Client: The target is a LysR family transcriptional regulator from Methylobacterium.

Target sequence: MATIAILIGTQAGARLLAAASEREAALSAETFLLRLPVRTLPAPLWVQCADPAVSGRLTGYLNALQDEQVRERDARVRRA

Starting minibinder: SELEIEKRLKVKSPDKASDKVNKLIERIMKEGGMILPSESIKVEDGEIIITLIVLKDGKIRRAKIRIRQ

Folding the sequences together gives this model.
């Protein structure tokens, strides 16, 4: 019963996701982001779906998560 | 390459279509391609149309996938 099809992409990879809701789509997209090689971050990412408002919200959310991953990585390197 | 790829899928759900499209994306990337941002997903006349814009070897190609249920 998927109702949302989303193409999420970066220079490191892309994936088509199908989800029953925006929340499920966000969780699936987050999983895709977490699987990207950390050494390739930041990798500017984009989200496309048929609804531009959903595209905008998910893009903003996922880029904020990526920014956090980069900060955490950089903090670990400096503390080592 | 100059070739545009058009593929038509008849599937029961977007979940099954996503599996097939992701296999295509994996093949493209294995061949050195990169998927560029675009208006990749549209709904027209009850069909979902997915357009992949691929940059490979300095050239841009399109892979258009039409999904019917």
């Amino acid at each position: 019963m998927a109702t949302i099809a989303i193409l999420i992409g970066t220079q490191a990879g892309a994936r088509l996701l199908a989800a029953a809701s925006e929340r499920e789509a966000a969780l699936s997209a987050e999983t895709f982001l977490l699987r990207l090689p950390v050494r390739t971050l930041p990798a500017p990412l984009w989200v496309q779906c048929a609804d531009p408002a959903v595209s905008g919200r998910l893009t903003g959310y996922l880029n904020a998560l990526q920014d956090e991953q980069v900060r955490e990585r950089d903090a670990r390197v400096r503390r080592a | 390459s100059e070739l545009e790829i058009e593929k038509r899928l008849k599937v029961k759900s977007p979940d099954k279509a996503s599996d097939k499209v992701n296999k295509l994306i994996e093949r493209i990337m294995k061949e050195g391609g990169m998927i560029l941002p675009s208006e990749s997903i549209k709904v027209e006349d009850g069909e979902i149309i997915i357009t992949l814009i691929v940059l490979k070897d300095g050239k841009i190609r399109r892979a258009k996938i039409r999904i019917r249920q």

Consultant: All the structures and binding effects we discuss are computed by a model, not measured.

Client: What does I35R do, in a binder loop?

Consultant: Predicted binding is reduced, so the starting design remains the incumbent, our best so far. Ile35 lies against the target's Ala14 and Trp46, whereas the model cannot confidently place the arginine design. A charged side chain probably suits that nonpolar patch poorly.

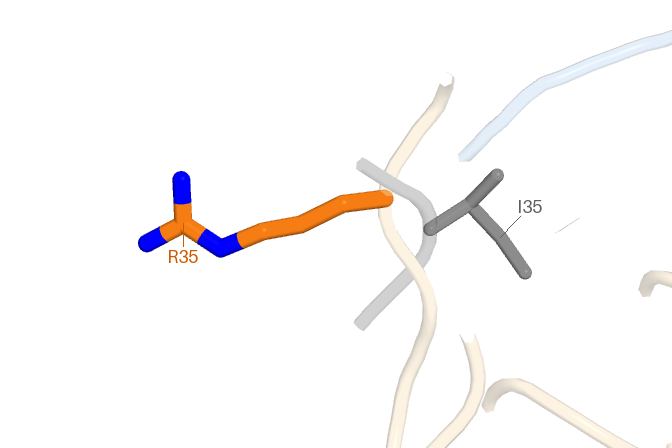
I35R, with the old binder laid onto the new pose, the old side chain gray and the new one orange; target residues, otherwise blue, are too distant to be drawn. Each close-up shows one of several predicted models, with close polar atoms joined by dashes; only those that persist from model to model count as bonds in the text.

Client: And P14M, in the first helix?

Consultant: Predicted affinity increases greatly, and this design becomes the incumbent. Pro14 only grazes the target's Ala18, while Met14 rests against both Ala18 and Thr3. The longer hydrophobic side chain probably covers more surface, and removing proline may also help the helix.

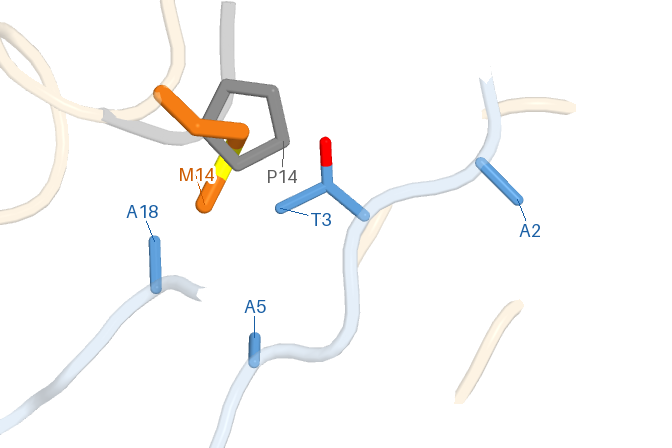
P14M beside target residues Ala2, Thr3, Ala5 and Ala18.

Client: What about S18E, one turn along that helix?

Consultant: The design is more likely to bind, by the model, so Glu18 joins Met14 in the incumbent. Ser18 contacts the target's Leu16, while Glu18 contacts Leu17, and the binder's Ile48 now meets the target's Ala5. No salt bridge appears for Glu18, so the benefit may come from its reach or its greater preference for helices.

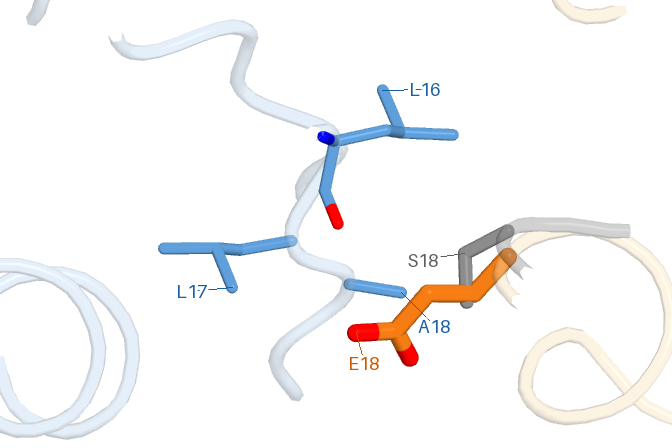
S18E with target residues Leu16, Leu17 and Ala18.

Client: How does V21Y+K42H fare?

Consultant: It underperforms badly in silico, and both mutations are dropped. In the incumbent, helical Val21 sits against the target's Leu16, and Lys42, on the second strand, brushes the target's Ala50. The new design has no reliable binding pose. Tyrosine may be too bulky beside Leu16, but its effect cannot be separated from the histidine's.

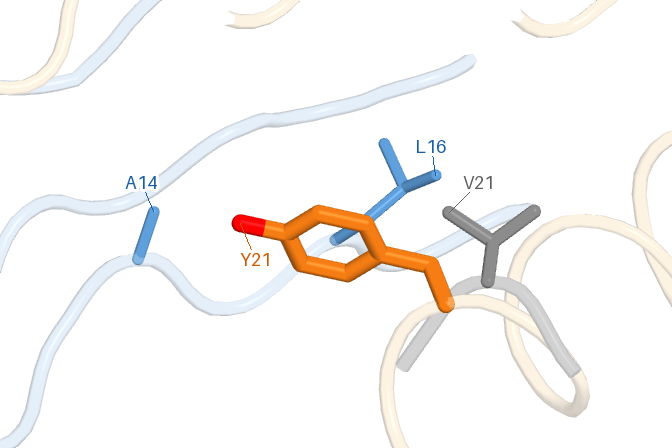
V21Y near target residues Ala14 and Leu16.

Client: What happens with P37G, in the loop?

Consultant: Predicted affinity decreases, so proline stays. Its ring leans on the target's Trp46, which glycine hardly reaches. The binder's Ser38 gains contact with the target's Trp46 and Gln48 but loses its backbone hydrogen bond to Gln48. The binder's Ser40 and Ile41 also part from the target's Gln48 and Ala5, respectively. Proline probably supplies both nonpolar surface and loop rigidity.

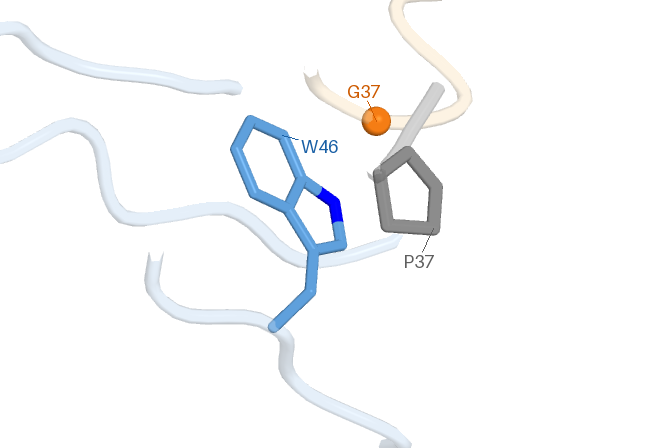
P37G next to the target's Trp46.

Client: And L52A, on the third strand?

Consultant: Predicted binding is sharply reduced, and the incumbent stands. Leu52 meets the target's Leu7, and with alanine the model finds no convincing arrangement of the complex. Shortening the side chain plausibly leaves a hole in a hydrophobic contact.

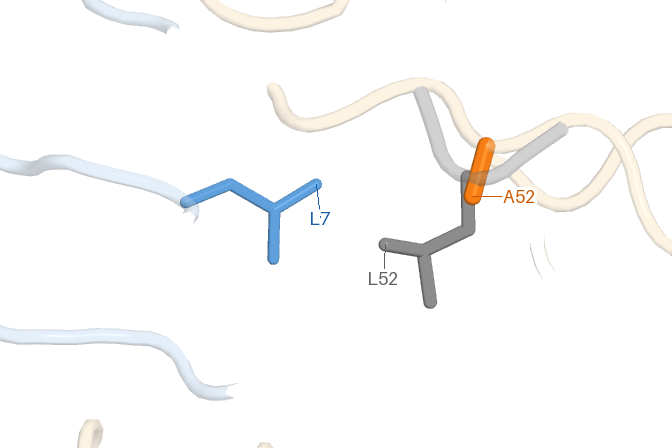
L52A opposite the target's Leu7.

Client: What does V21M do?

Consultant: It makes the design less likely to bind, by the model, so Val21 is retained. Both side chains touch the target's Leu16, so the contacts do not explain the difference. Compact valine may simply fit the space better.

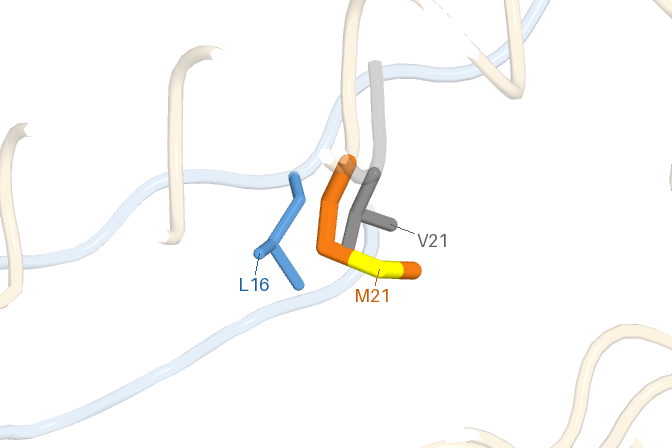
V21M beside the target's Leu16.

Client: How about I41Y, on the second strand?

Consultant: Predicted affinity decreases steeply, and the mutation is discarded. Ile41 nestles among the target's Ala5, Ile6, Leu7, Cys49 and Ala50, while the tyrosine design cannot be positioned with confidence. This largely nonpolar site seems ill suited to a big ring bearing a hydroxyl.

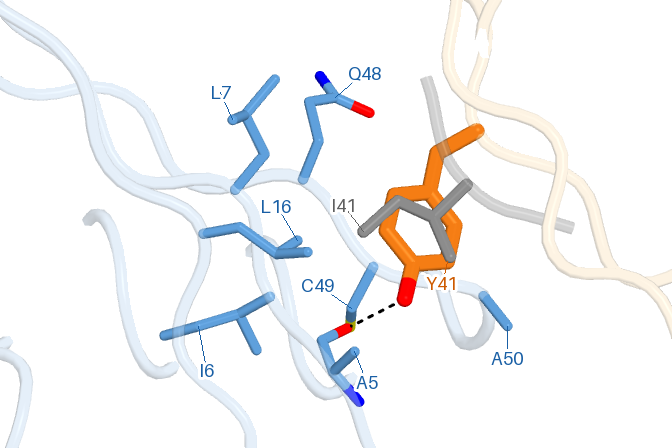
I41Y among target residues including Ala5, Ile6, Leu7, Cys49 and Ala50.

Client: What comes of L36F+E39S, both in the loop?

Consultant: Predicted binding is improved, and both mutations enter the incumbent. Phe36, like the leucine before it, only skims the target's Trp46. Glu39 lightly touches the target's Gln48, and Ser39 extends that faint contact to Leu7 and Trp46. The backbone hydrogen bond to Gln48 passes from the binder's Ser38 to Pro37, while the binder's Ser40 and Ile48 lose contact with the target's Gln48 and Ala5. The loop may settle more favorably, though neither mutation can be credited alone.

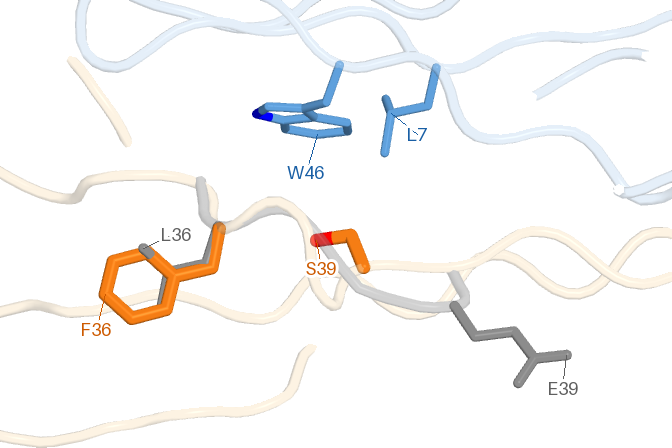
L36F+E39S near the target's Leu7 and Trp46, with the old binder laid onto the new pose.

Client: And I41Y on this incumbent?

Consultant: The design is far less likely to bind, by the model, so Ile41 stays. This time there is a pose to interpret. On the target, Tyr41 keeps Ala5 and Cys49 but trades Ile6 and Leu7 for Leu16 and Ala50. The binder's Met14 also loses the target's Ala2 and Ala18, suggesting that the ring shifts the binder out of place.

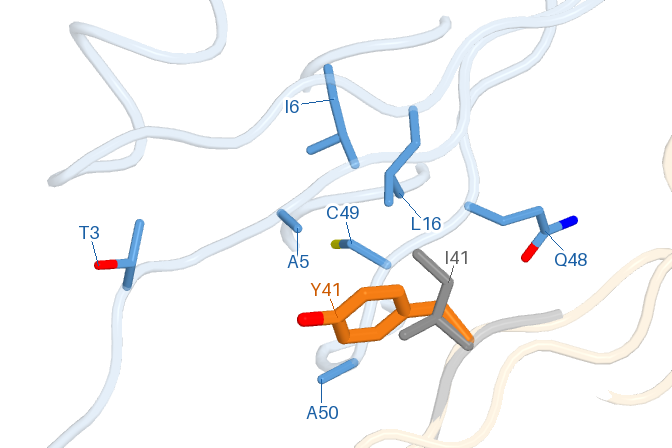
I41Y with target residues including Ala5, Leu16, Cys49 and Ala50.

Client: What about M14P+M29R, both in the first helix?

Consultant: That design underperforms the incumbent in silico and is set aside. Met14 touches the target's Ala2 and Ala18, and proline keeps only Ala2. Met29 lies over the target's Gly13, whereas arginine just grazes Ala12. The earlier P14M result suggests that proline contributes to the loss, but arginine's share is unknown.

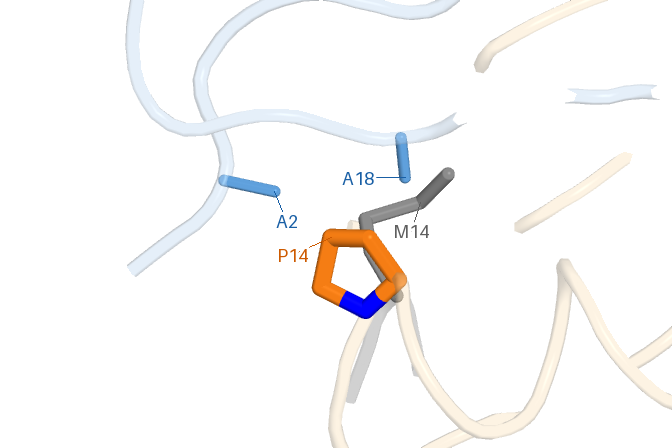
M14P beside target residues Ala2 and Ala18.

Client: How does M14F+I41M compare?

Consultant: Predicted affinity decreases, and neither mutation is kept. Phe14 retains the target's Ala18 and exchanges Ala2 for Ala5. Met41 retains the target's Ala5, Ile6 and Cys49 but loses Leu7. Both replacements are hydrophobic, so shape probably matters at one or both positions.

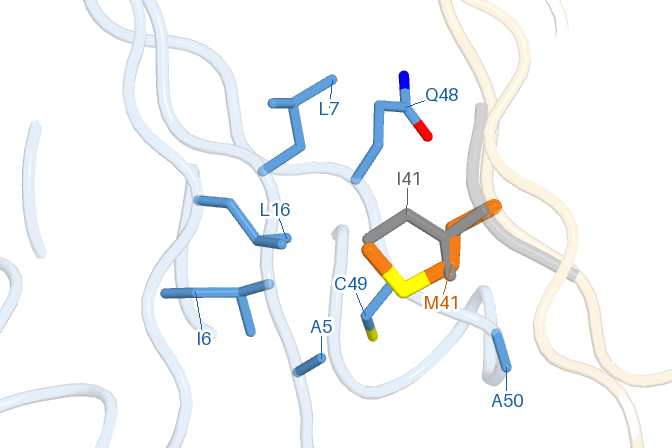
I41M among target residues including Ala5, Ile6, Leu7 and Cys49.

Client: And S39N+K59E?

Consultant: Predicted binding is greatly reduced, leaving the incumbent in place. Where Ser39 makes only light contacts, Asn39 rests on the target's Leu7 and forms a backbone hydrogen bond to Gln48, although the binder's Ile41 loses the target's Ala5. Position 59, on the binder's fourth strand, has no consistent target contact with either charge. These contacts do not readily explain so large a drop.

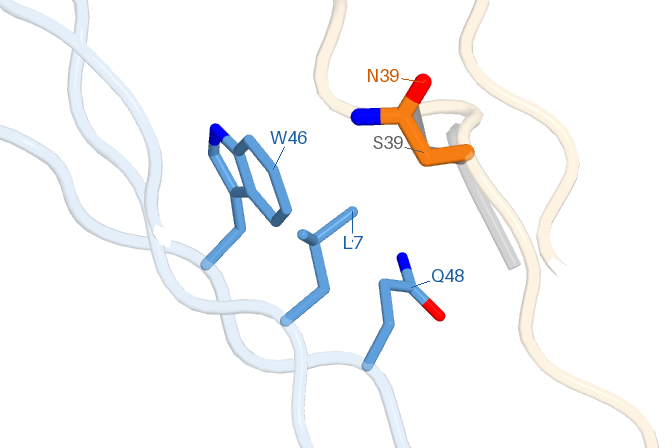
S39N with target residues Leu7, Trp46 and Gln48.

Client: What does N22V do, in the first helix?

Consultant: It brings a large decrease in predicted affinity, so asparagine remains. Asn22 fits against the target's Arg15 and Leu16 and hydrogen bonds to the Leu16 backbone. With valine, the model gives no trustworthy pose. Valine's side chain cannot make that bond, which probably helps anchor the helix to the target strand.

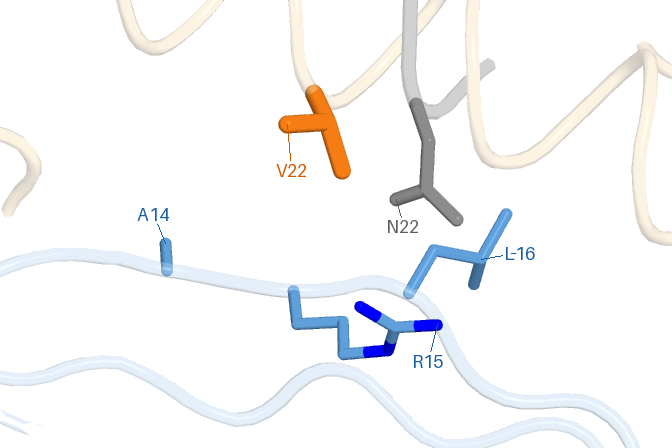
N22V alongside target residues Ala14, Arg15 and Leu16.

Client: What is the result for M29R+I41A?

Consultant: By the model, this design is much less likely to bind, and it is not carried forward. Its placement on the target is uncertain. Met29 otherwise covers the target's Gly13, and Ile41 fills the site formed by Ala5, Ile6, Leu7 and Cys49. Alanine may underfill that site, and arginine may add its own penalty.

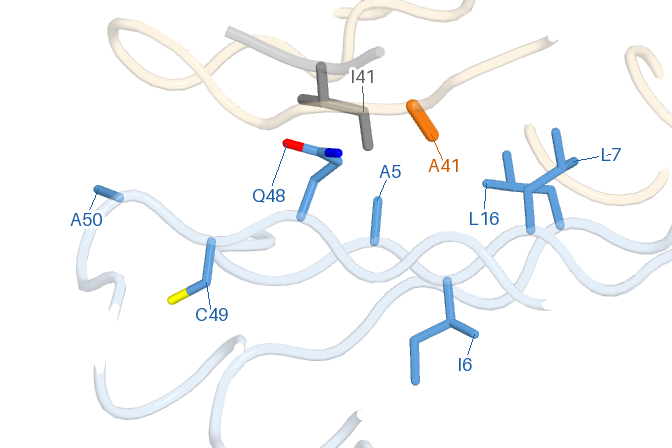
I41A with target residues including Ala5, Ile6, Leu7 and Cys49.

Client: How about I41F?

Consultant: It underperforms by a wide margin in silico, so Ile41 is kept. Like tyrosine, phenylalanine holds the target's Ala5 and Cys49 but gives up Ile6 and Leu7 for Leu16 and Ala50. Since it has no hydroxyl, the ring's bulk and shape are the likelier problem for both.

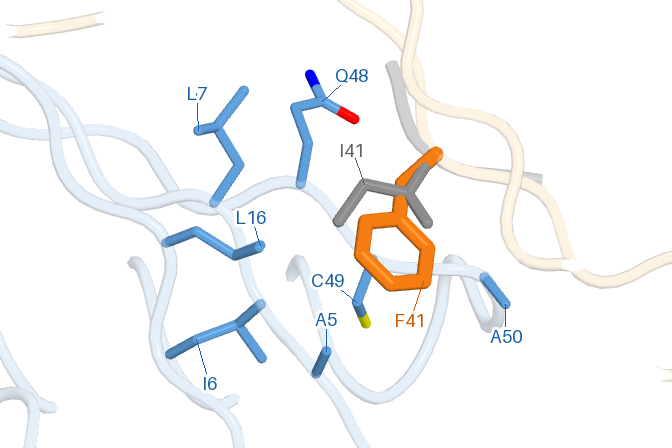
I41F among target residues including Ala5, Leu7, Leu16, Cys49 and Ala50.

Client: And I25V+E26R, in the first helix?

Consultant: Predicted binding is strongly reduced, and the incumbent holds. Val25 preserves isoleucine's contact with the target's Ala14 and adds Gly13. Glu26 forms a salt bridge with the target's Arg15, whereas Arg26 makes no lasting target contact. Replacing an attraction with like charges is a plausible cause, though the smaller valine may also contribute.

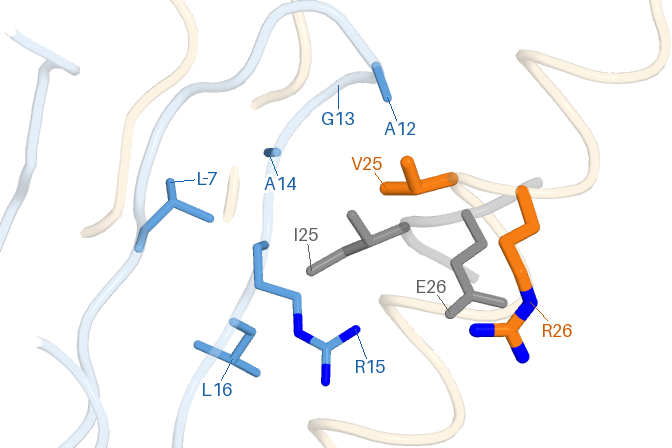
I25V+E26R near target residues including Gly13, Ala14 and Arg15.

Client: Which design is best overall?

Consultant: The one carrying P14M+S18E+L36F+E39S. It far outperforms the start in silico, and its interface is predicted with confidence.

Final sequence: SELEIEKRLKVKSMDKAEDKVNKLIERIMKEGGMIFPSSSIKVEDGEIIITLIVLKDGKIRRAKIRIRQ

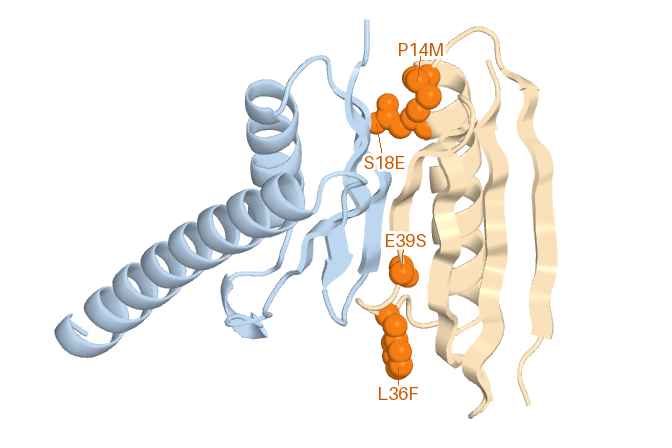
The whole final complex, with the target pale blue, the binder pale orange and the side chains that differ from the start as orange spheres.

Client: So what does this target want from a binder?

Consultant: The predictions favor closely fitted nonpolar side chains with a few polar anchors. On the binder's helix, that means methionine at 14 for the target's Ala2 and Ala18, compact valine at 21 for Leu16, isoleucine at 25 for Ala14, and methionine at 29 for Gly13. The binder's Asn22 hydrogen bonds to the target's backbone, Glu26 pairs with the target's Arg15, and glutamate is preferred to serine at 18. The evidence for binder positions 25, 26 and 29 comes only from paired mutations.

On the binder's strands, the model favors branched aliphatic residues: Ile41 in the site around the target's Ile6 and Leu7, and Leu52 against that same Leu7. The binder's Ile50, never varied, meets the target's Leu16. In the loop, Ile35 and rigid Pro37 cover the target's Trp46, and the binder's Phe36 and Ser39 are favored as a pair.

The predictions argue against aromatic rings at binder position 41, larger residues at 21, proline at 14, arginine at 35, glycine at 37, alanine at 52 and losing the hydrogen bond at 22. More tentatively, they also disfavor a positive charge facing the target's Arg15.